A flat protein surface crowded with charges is hard to recognize, because its polar groups are already well served by water and a binder must replace whatever it displaces. The site on this pentapeptide repeat-containing protein from Nesterenkonia poses that problem. Its strands and loops expose a little valine and leucine amid carboxylates, lysine and arginines.

Target sequence: MRPTEAPKLDAPKLRTPRLDQLEIGSAAELQRTGQGDHLILQDADLTGVDLSGGRLTECRLRSVTLAEADLSAASVAESHWERVSAPHLKAPRSTWRDVVIEASRFGVAELYDAGITGLVLRRCKLDLVNLRSAVLSDVLFENCTITELDISGARATRMKFSECTVETLEVGHARFKDVDLRGAQLSRIVGLSGLKGAVISEEQLVQLAPSLAEHLGLVLAG

The starting design, a helical minibinder of 64 residues: NKTLEIMEEYYKAALKQFVKLATKLRKKGIPEEEIAKNPRYRDLLAALAWLMKKIKDVEKELEQ

Modelled complex:
Amino acid sequence: MRPTEAPKLDAPKLRTPRLDQLEIGSAAELQRTGQGDHLILQDADLTGVDLSGGRLTECRLRSVTLAEADLSAASVAESHWERVSAPHLKAPRSTWRDVVIEASRFGVAELYDAGITGLVLRRCKLDLVNLRSAVLSDVLFENCTITELDISGARATRMKFSECTVETLEVGHARFKDVDLRGAQLSRIVGLSGLKGAVISEEQLVQLAPSLAEHLGLVLAG
Amino acid sequence: NKTLEIMEEYYKAALKQFVKLATKLRKKGIPEEEIAKNPRYRDLLAALAWLMKKIKDVEKELEQ
């Protein structure tokens, strides 16, 4: 197979949040209101905080734990999260707009049915990521390590990986436009029917050969 | 297998949260039909189902 000349891909269109003149917030205030606007929470423990259906706009979280916090159907916009950790980030049906998350760790990130427009994940470790049926636009993973990334049934437009490791990528029934996988070291892809339109390198093709053989039902004989 | 061990630990943690929530709701006398509609209950059940599928997928790969 001859490598195709790389098509022109639209890169993620990203906006860095402008976060100045922030008020100091607290876990107690967020628990009472479910709302944060122009807040900084630093060195904060948000364990068990109920932010379901809540809103964080123009907020900075720095050195924050979200253990057992509920972000179901929450809206996070124009925000910067740094050194945030959660064994289980519960954010199904959430919306994320123009958000930067860096130097953070998430065990299980539940983001199914999420709507994402403008997200950067930089220097993050994500064990298991559930983005099933999500709608994603303008997403960049940079210097991330991900064990399992499940975007089955998702629609992704302008998504890119740079210097990432993704052990397993599940893409069944996904729909892609301008999705660049070349910056992800991939060990396995599941659901290859949804891979249509994604861009990979020749090196990735060789690395993915077992997944491709499995998808085609090839029988290897010695 | 390290990946399987990680998945199993997250499954156990999610199961603990699920049992804790279900027990709390039953102690309040909430009927099973209404417990099944609780959004947090449904989300935890979905998480357990998703994790179990990932565990089974890895187990099948290891058997080959």

All structures and effects on binding here are computed, not measured, and reflect how a prediction rates the interface. The binder meets the target through helices 1 and 3. Each trial makes substitutions in the best binder so far, called the baseline, and is judged against it.

Under Asp43Glu + Ala47Met + Glu61Gln, the interface is predicted to weaken. The longer Glu43 keeps the salt bridge to target Arg93 but exchanges Pro92 and Tyr112 for Ser72 and Lys90. Met47 settles against target His88, Val108 and Glu110, while Gln61 reduces a salt bridge with target Arg188 to a hydrogen bond. Binder Gln17 also loses its hydrogen bond to Lys90. No single substitution can be blamed.

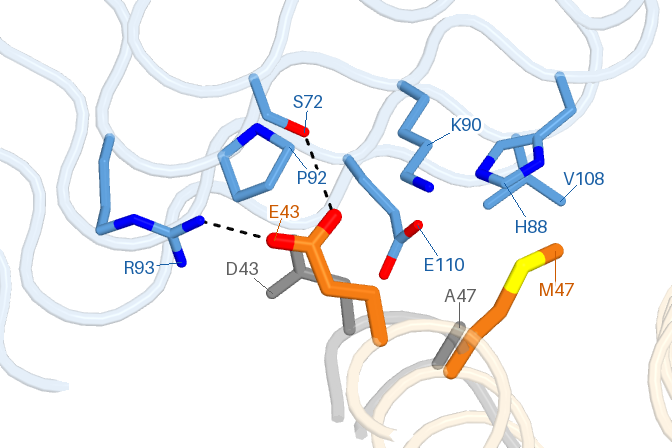
Asp43Glu and Ala47Met near target His88, Lys90 and Arg93, with old side chains gray, new ones orange and target residues blue. The close-ups each come from a single predicted structure, whose polar contacts are dashed; some don't hold up in repeat predictions, and the text doesn't count them.

The modelled interface after Asp43Thr is far less stable. Aspartate pairs with target Arg93 and hydrogen-bonds to Tyr112, whereas the threonine variant cannot be placed reliably. A neutral, branched side chain is probably a poor replacement for that carboxylate.

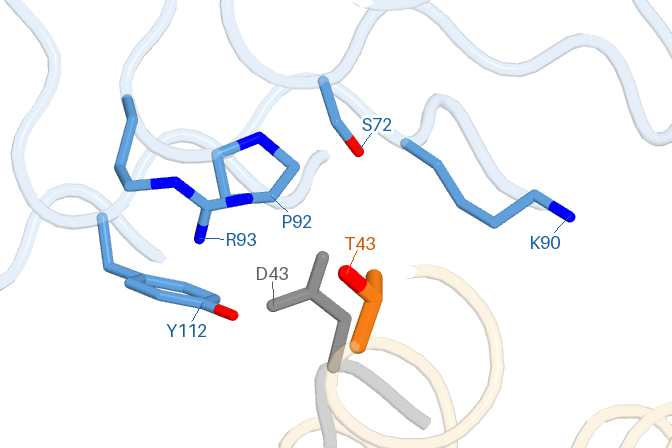
Asp43Thr beside target Pro92, Arg93 and Tyr112.

For Gln17Trp, the computed verdict is a loss. The indole lies against target Glu68, His88 and Lys90, but the hydrogen bond to Lys90 disappears, and binder Tyr10 loses touch with target Leu128. Covering charged groups without pairing them may cost more than the packing returns.

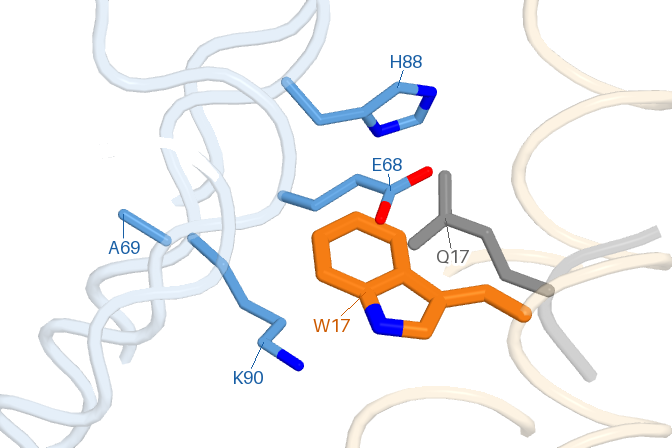
Gln17Trp with target Glu68, His88 and Lys90.

Lys53Glu is predicted to be neutral for binding. Lysine only grazes target Glu170, while glutamate forms a salt bridge with target Arg132. The new pair brings no clear advantage, and the starting design remains the baseline.

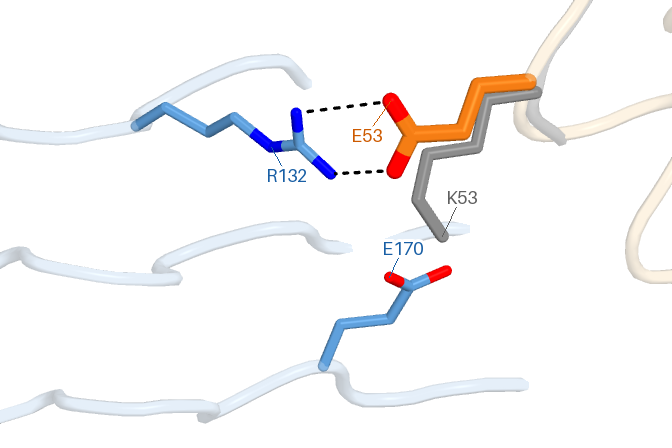
Lys53Glu with target Arg132 and Glu170.

Under Trp50Phe, the interface is expected to become much weaker. Tryptophan spans target Leu128, Val129, Asn130 and Asp150 and hydrogen-bonds to the last of these. Phenylalanine yields no dependable binding geometry, perhaps because its ring is smaller, lacks a hydrogen-bond donor, or both.

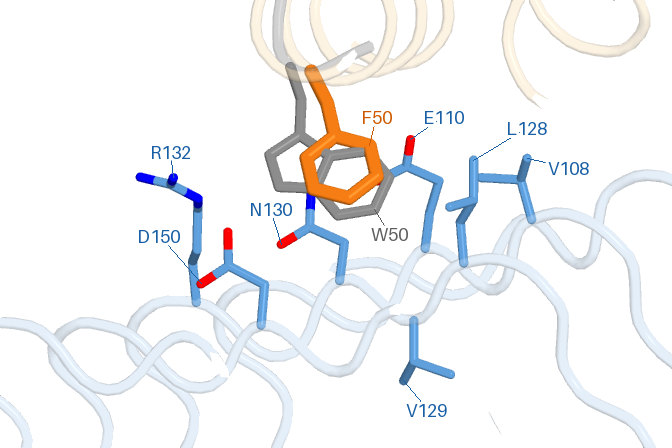
Trp50Phe with target Leu128, Val129, Asn130 and Asp150.

After Ile6Asn + Asp43Asn, the modelled complex is far less stable, and the binder's placement is uncertain. Ile6 ordinarily rests against target Asp127, and an amide at position 43 cannot form the salt bridge to target Arg93. Either change could be responsible.

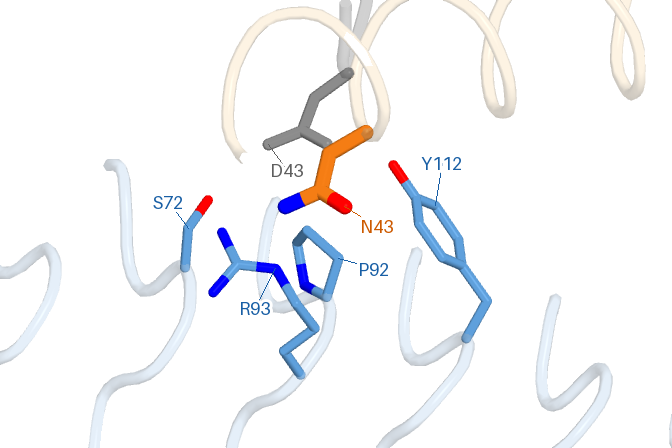
Asp43Asn near target Pro92, Arg93 and Tyr112.

Lys54Glu registers as a large predicted loss. Lysine pairs with the target's Glu148, Asp150 and Glu170. The variant has no well-defined position on the target, plausibly because this acidic cluster repels another carboxylate.

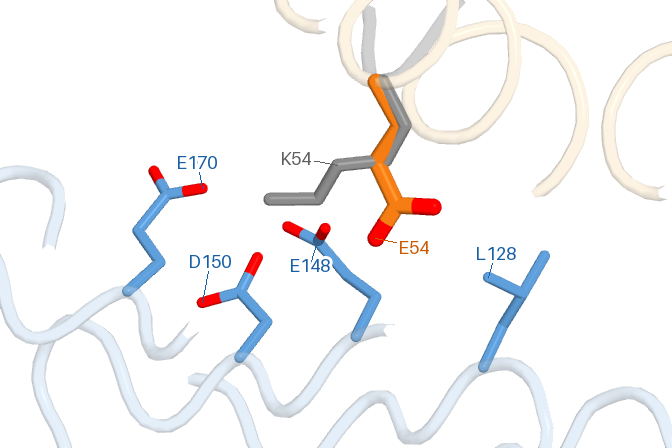
Lys54Glu, laid onto the earlier design's pose, with target Glu148, Asp150 and Glu170.

Val58Arg is predicted to favor binding. Valine makes no lasting contact, but arginine reaches target Glu148 and Glu167. Binder Lys54 gives up Glu148, against which binder Met7 now packs. The long, positive side chain seems to extend charge pairing along the acidic patch, and this variant becomes the baseline.

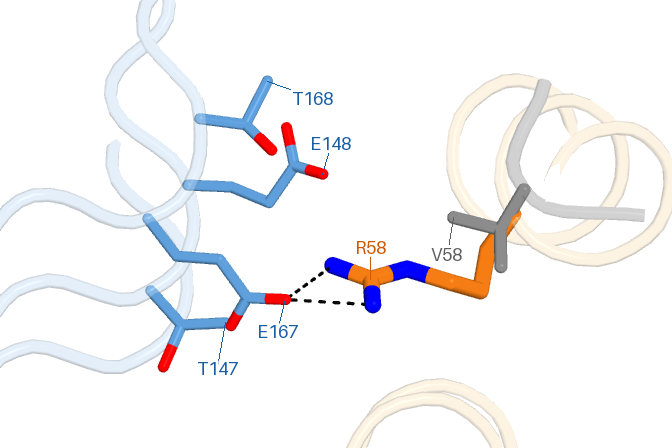
Val58Arg with target Glu148 and Glu167.

Under Glu61Gln, the computed interface becomes neither stronger nor weaker. Glutamine surrenders the salt bridge and most of the contact with target Arg188, suggesting that this pair contributes little. The baseline keeps Glu61.

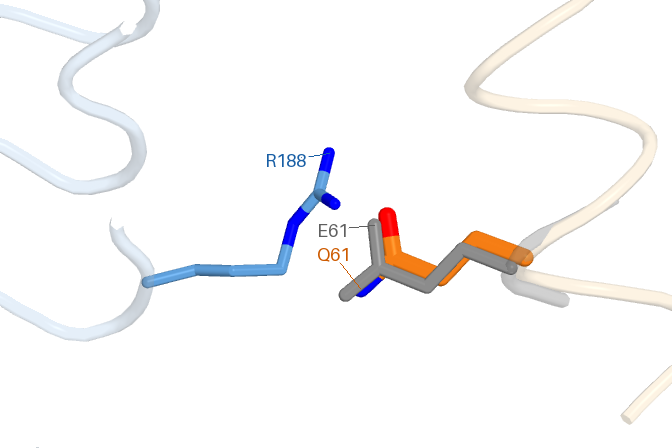
Glu61Gln beside target Arg188.

The modelled interface after Asp43Arg + Lys53Arg + Lys54Ile is less stable. Lys53 pairs with target Glu170 in this baseline, and Arg53 adds Glu148. However, position 43 lets go of target Arg93 and Tyr112, and position 54 of Asp150 and Glu170. The binder also sits differently, which further blurs the individual effects.

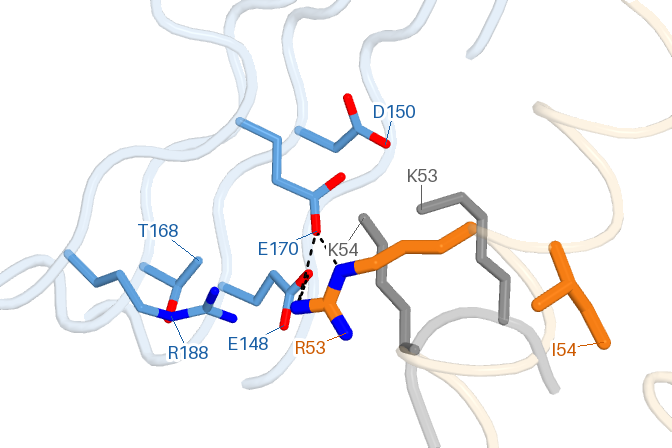
Lys53Arg and Lys54Ile with target Glu148, Asp150 and Glu170.

For Gln17Glu + Asp43Ala + Lys53Gln, the prediction is a loss. Glu17 gains a salt bridge to target Lys90, though close to the like-charged Glu68. Ala43 touches target Pro92 in place of Arg93 and Tyr112, and Gln53 releases Glu170. Binder Arg40 and Arg58 also lose their respective bridges to target Asp70 and Glu167, so the forfeited pairs may outweigh the new one.

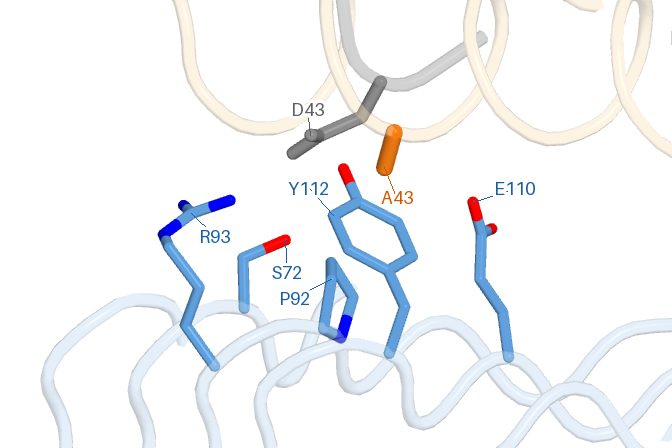
Asp43Ala with target Pro92, Arg93 and Tyr112.

Ala49Gly + Arg58Glu is computed to be unfavorable for binding. Glu58 finds target Arg188 but abandons Glu148 and Glu167. Position 49 has no persistent contact in either form, although glycine could loosen helix 3.

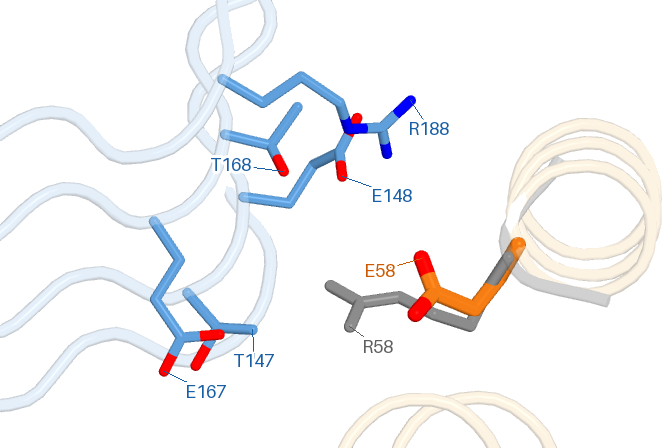
Arg58Glu with target Glu148, Glu167 and Arg188.

Under Ala47His + Lys53Glu, the interface is predicted to strengthen. Histidine lies against target His88, Val108 and Glu110, a surface that alanine scarcely reaches. Position 53 switches partners from target Glu170 to Arg132, which binder Trp50 now touches too. Binder Asp57 gains a bridge to target Arg188, while Gln17 loses its bond to target Lys90. Lys53Glu alone is neutral in the starting design, so the gain may depend on histidine or on the changed background. Both substitutions enter the baseline.

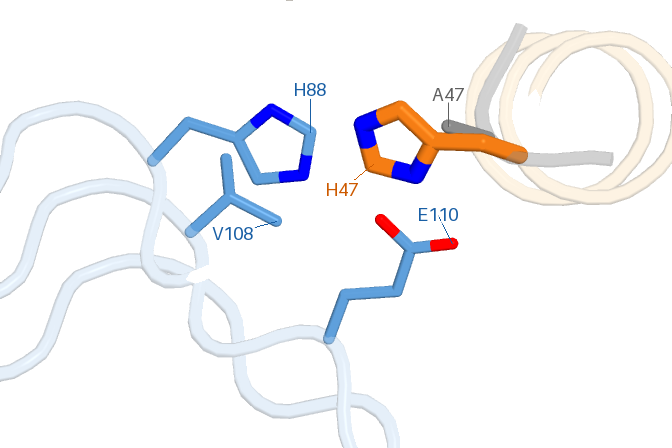
Ala47His with target His88, Val108 and Glu110.

After Tyr10His + Lys20Arg, the modelled interface is about as stable as before. His10 preserves tyrosine's hydrogen bond to target Asp127 and its packing against Gly107, Val108 and Leu128. Arg20 pairs with target Glu68, where lysine has no regular partner, and binder Thr3 gains a hydrogen bond to target Glu167. These additions yield no net benefit, and neither substitution is kept.

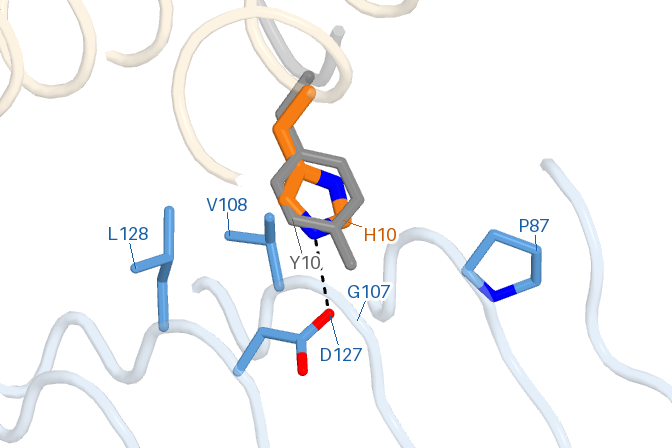
Tyr10His with target Gly107, Val108, Asp127 and Leu128.

For Tyr10His + His47Ala, the computed verdict is neutral. His10 again does most of tyrosine's work. Ala47 sheds the packing around target His88, but binder Gln17 now hydrogen-bonds to His88 and Lys90, possibly compensating. His47 thus appears dispensable in this setting, and the baseline stands.

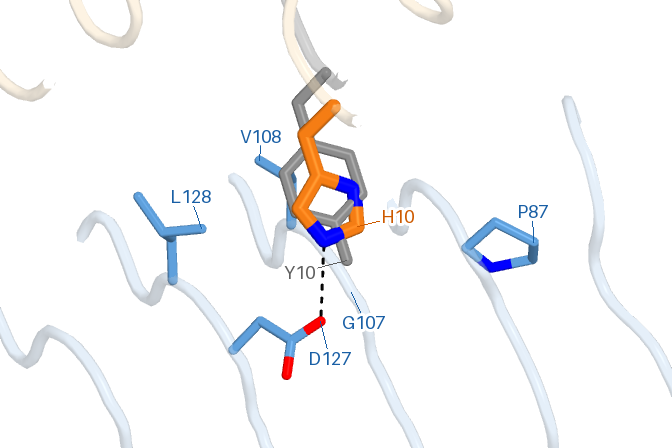
Tyr10His near target Pro87, Val108 and Asp127.

Gln17Asn + Arg40Ala + Arg58Asn is expected to be unfavorable for binding. Position 17 has little contact to lose. Ala40, however, forfeits salt bridges to target Asp50 and Asp70 and a hydrogen bond to Ser52, while Asn58 no longer pairs with target Glu148 or Glu167. The missing arginines are the likelier cause.

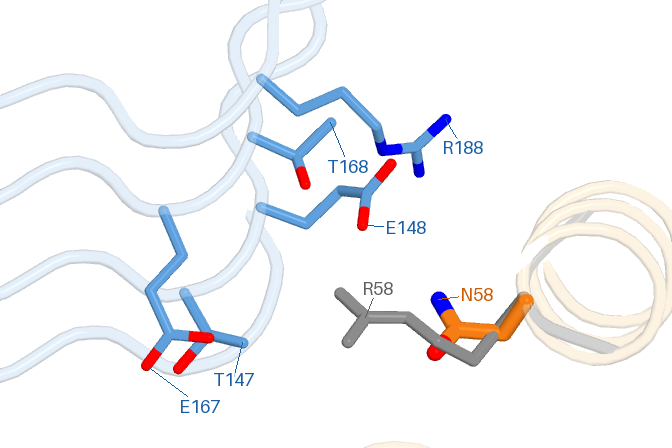
Arg58Asn with target Glu148 and Glu167.

Under Arg40Leu + Arg58Tyr, the predicted interface becomes much weaker. The same salt bridges vanish, and the bulky replacements merely brush the target. As in the preceding trial, binder Met7 and Asp57 lose their respective links to target Glu148 and Arg188. Size apparently cannot replace charge at one or both positions.

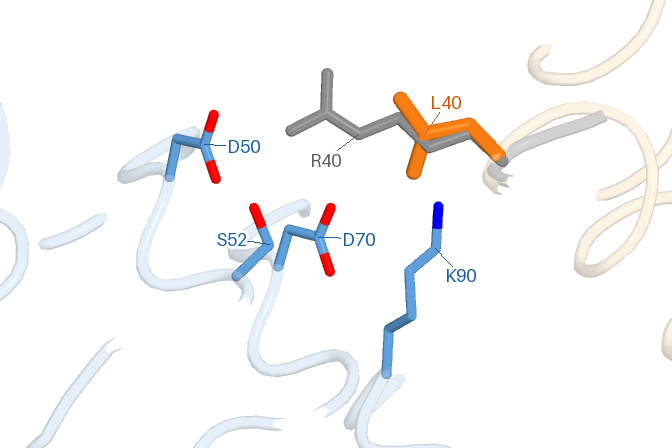
Arg40Leu with target Asp50, Ser52, Asp70 and Lys90.

The modelled interface after Ile6Arg + Gln17Glu + Glu61Trp is more stable. Arg6 turns simple packing against target Asp127 into a salt bridge, and Glu17 pairs with target Lys90. Trp61 gives up the bridge to target Arg188 and lies against both that residue and Glu167. Binder His47 also gains a hydrogen bond to target His88. The credit cannot be divided, and all three substitutions are kept.

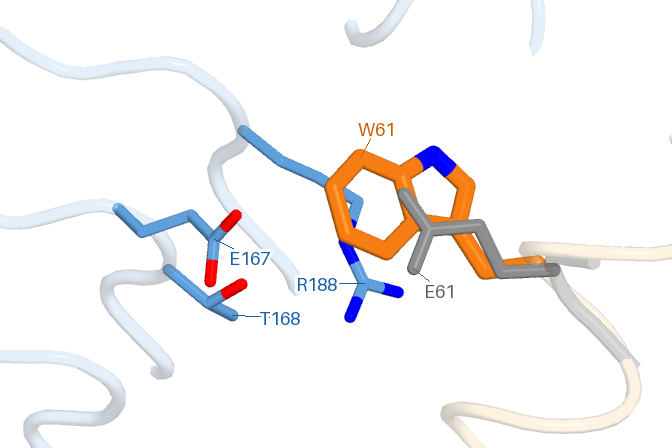
Glu61Trp with target Glu167, Thr168 and Arg188.

This variant is the best overall, with a predicted interface far better than the starting one. It carries Ile6Arg + Gln17Glu + Ala47His + Lys53Glu + Val58Arg + Glu61Trp.

Final sequence: NKTLERMEEYYKAALKEFVKLATKLRKKGIPEEEIAKNPRYRDLLAHLAWLMEKIKDREKWLEQ

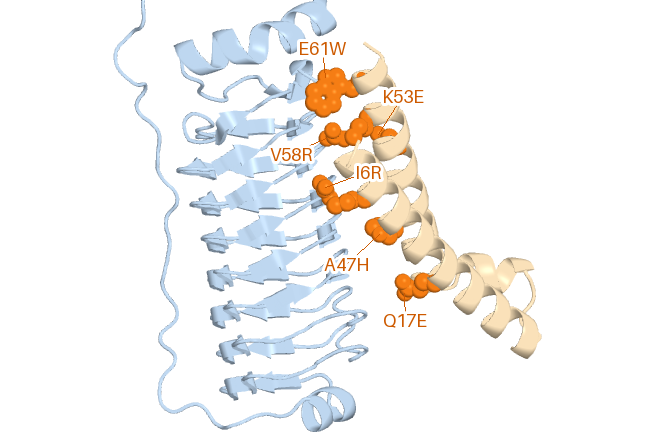
The final complex, with the target pale blue, the binder pale orange and side chains that differ from the start as orange spheres.

The predictions favor an aromatic center flanked by charges matched to the local target surface. Single substitutions give the firmest evidence. They support tryptophan at binder position 50, over target Leu128 and Asp150, and aspartate at 43, facing target Arg93 and Tyr112. They also support lysine at 54 and arginine at 58, against the target's acidic patch of Glu148, Asp150, Glu167 and Glu170. Position 10 appears to accept either tyrosine or histidine, rings that both pack and hydrogen-bond.

Support for binder Arg6 and Arg40 opposite target aspartates, Glu17 and Glu53 opposite target Lys90 and Arg132, and packing by His47 and Trp61 comes only from combined substitutions. The predictions disfavor shrinking Trp50 to phenylalanine, replacing Asp43, putting tryptophan at 17, and removing or reversing the positive charges that face the acidic patches. An extra salt bridge does not by itself ensure better predicted binding.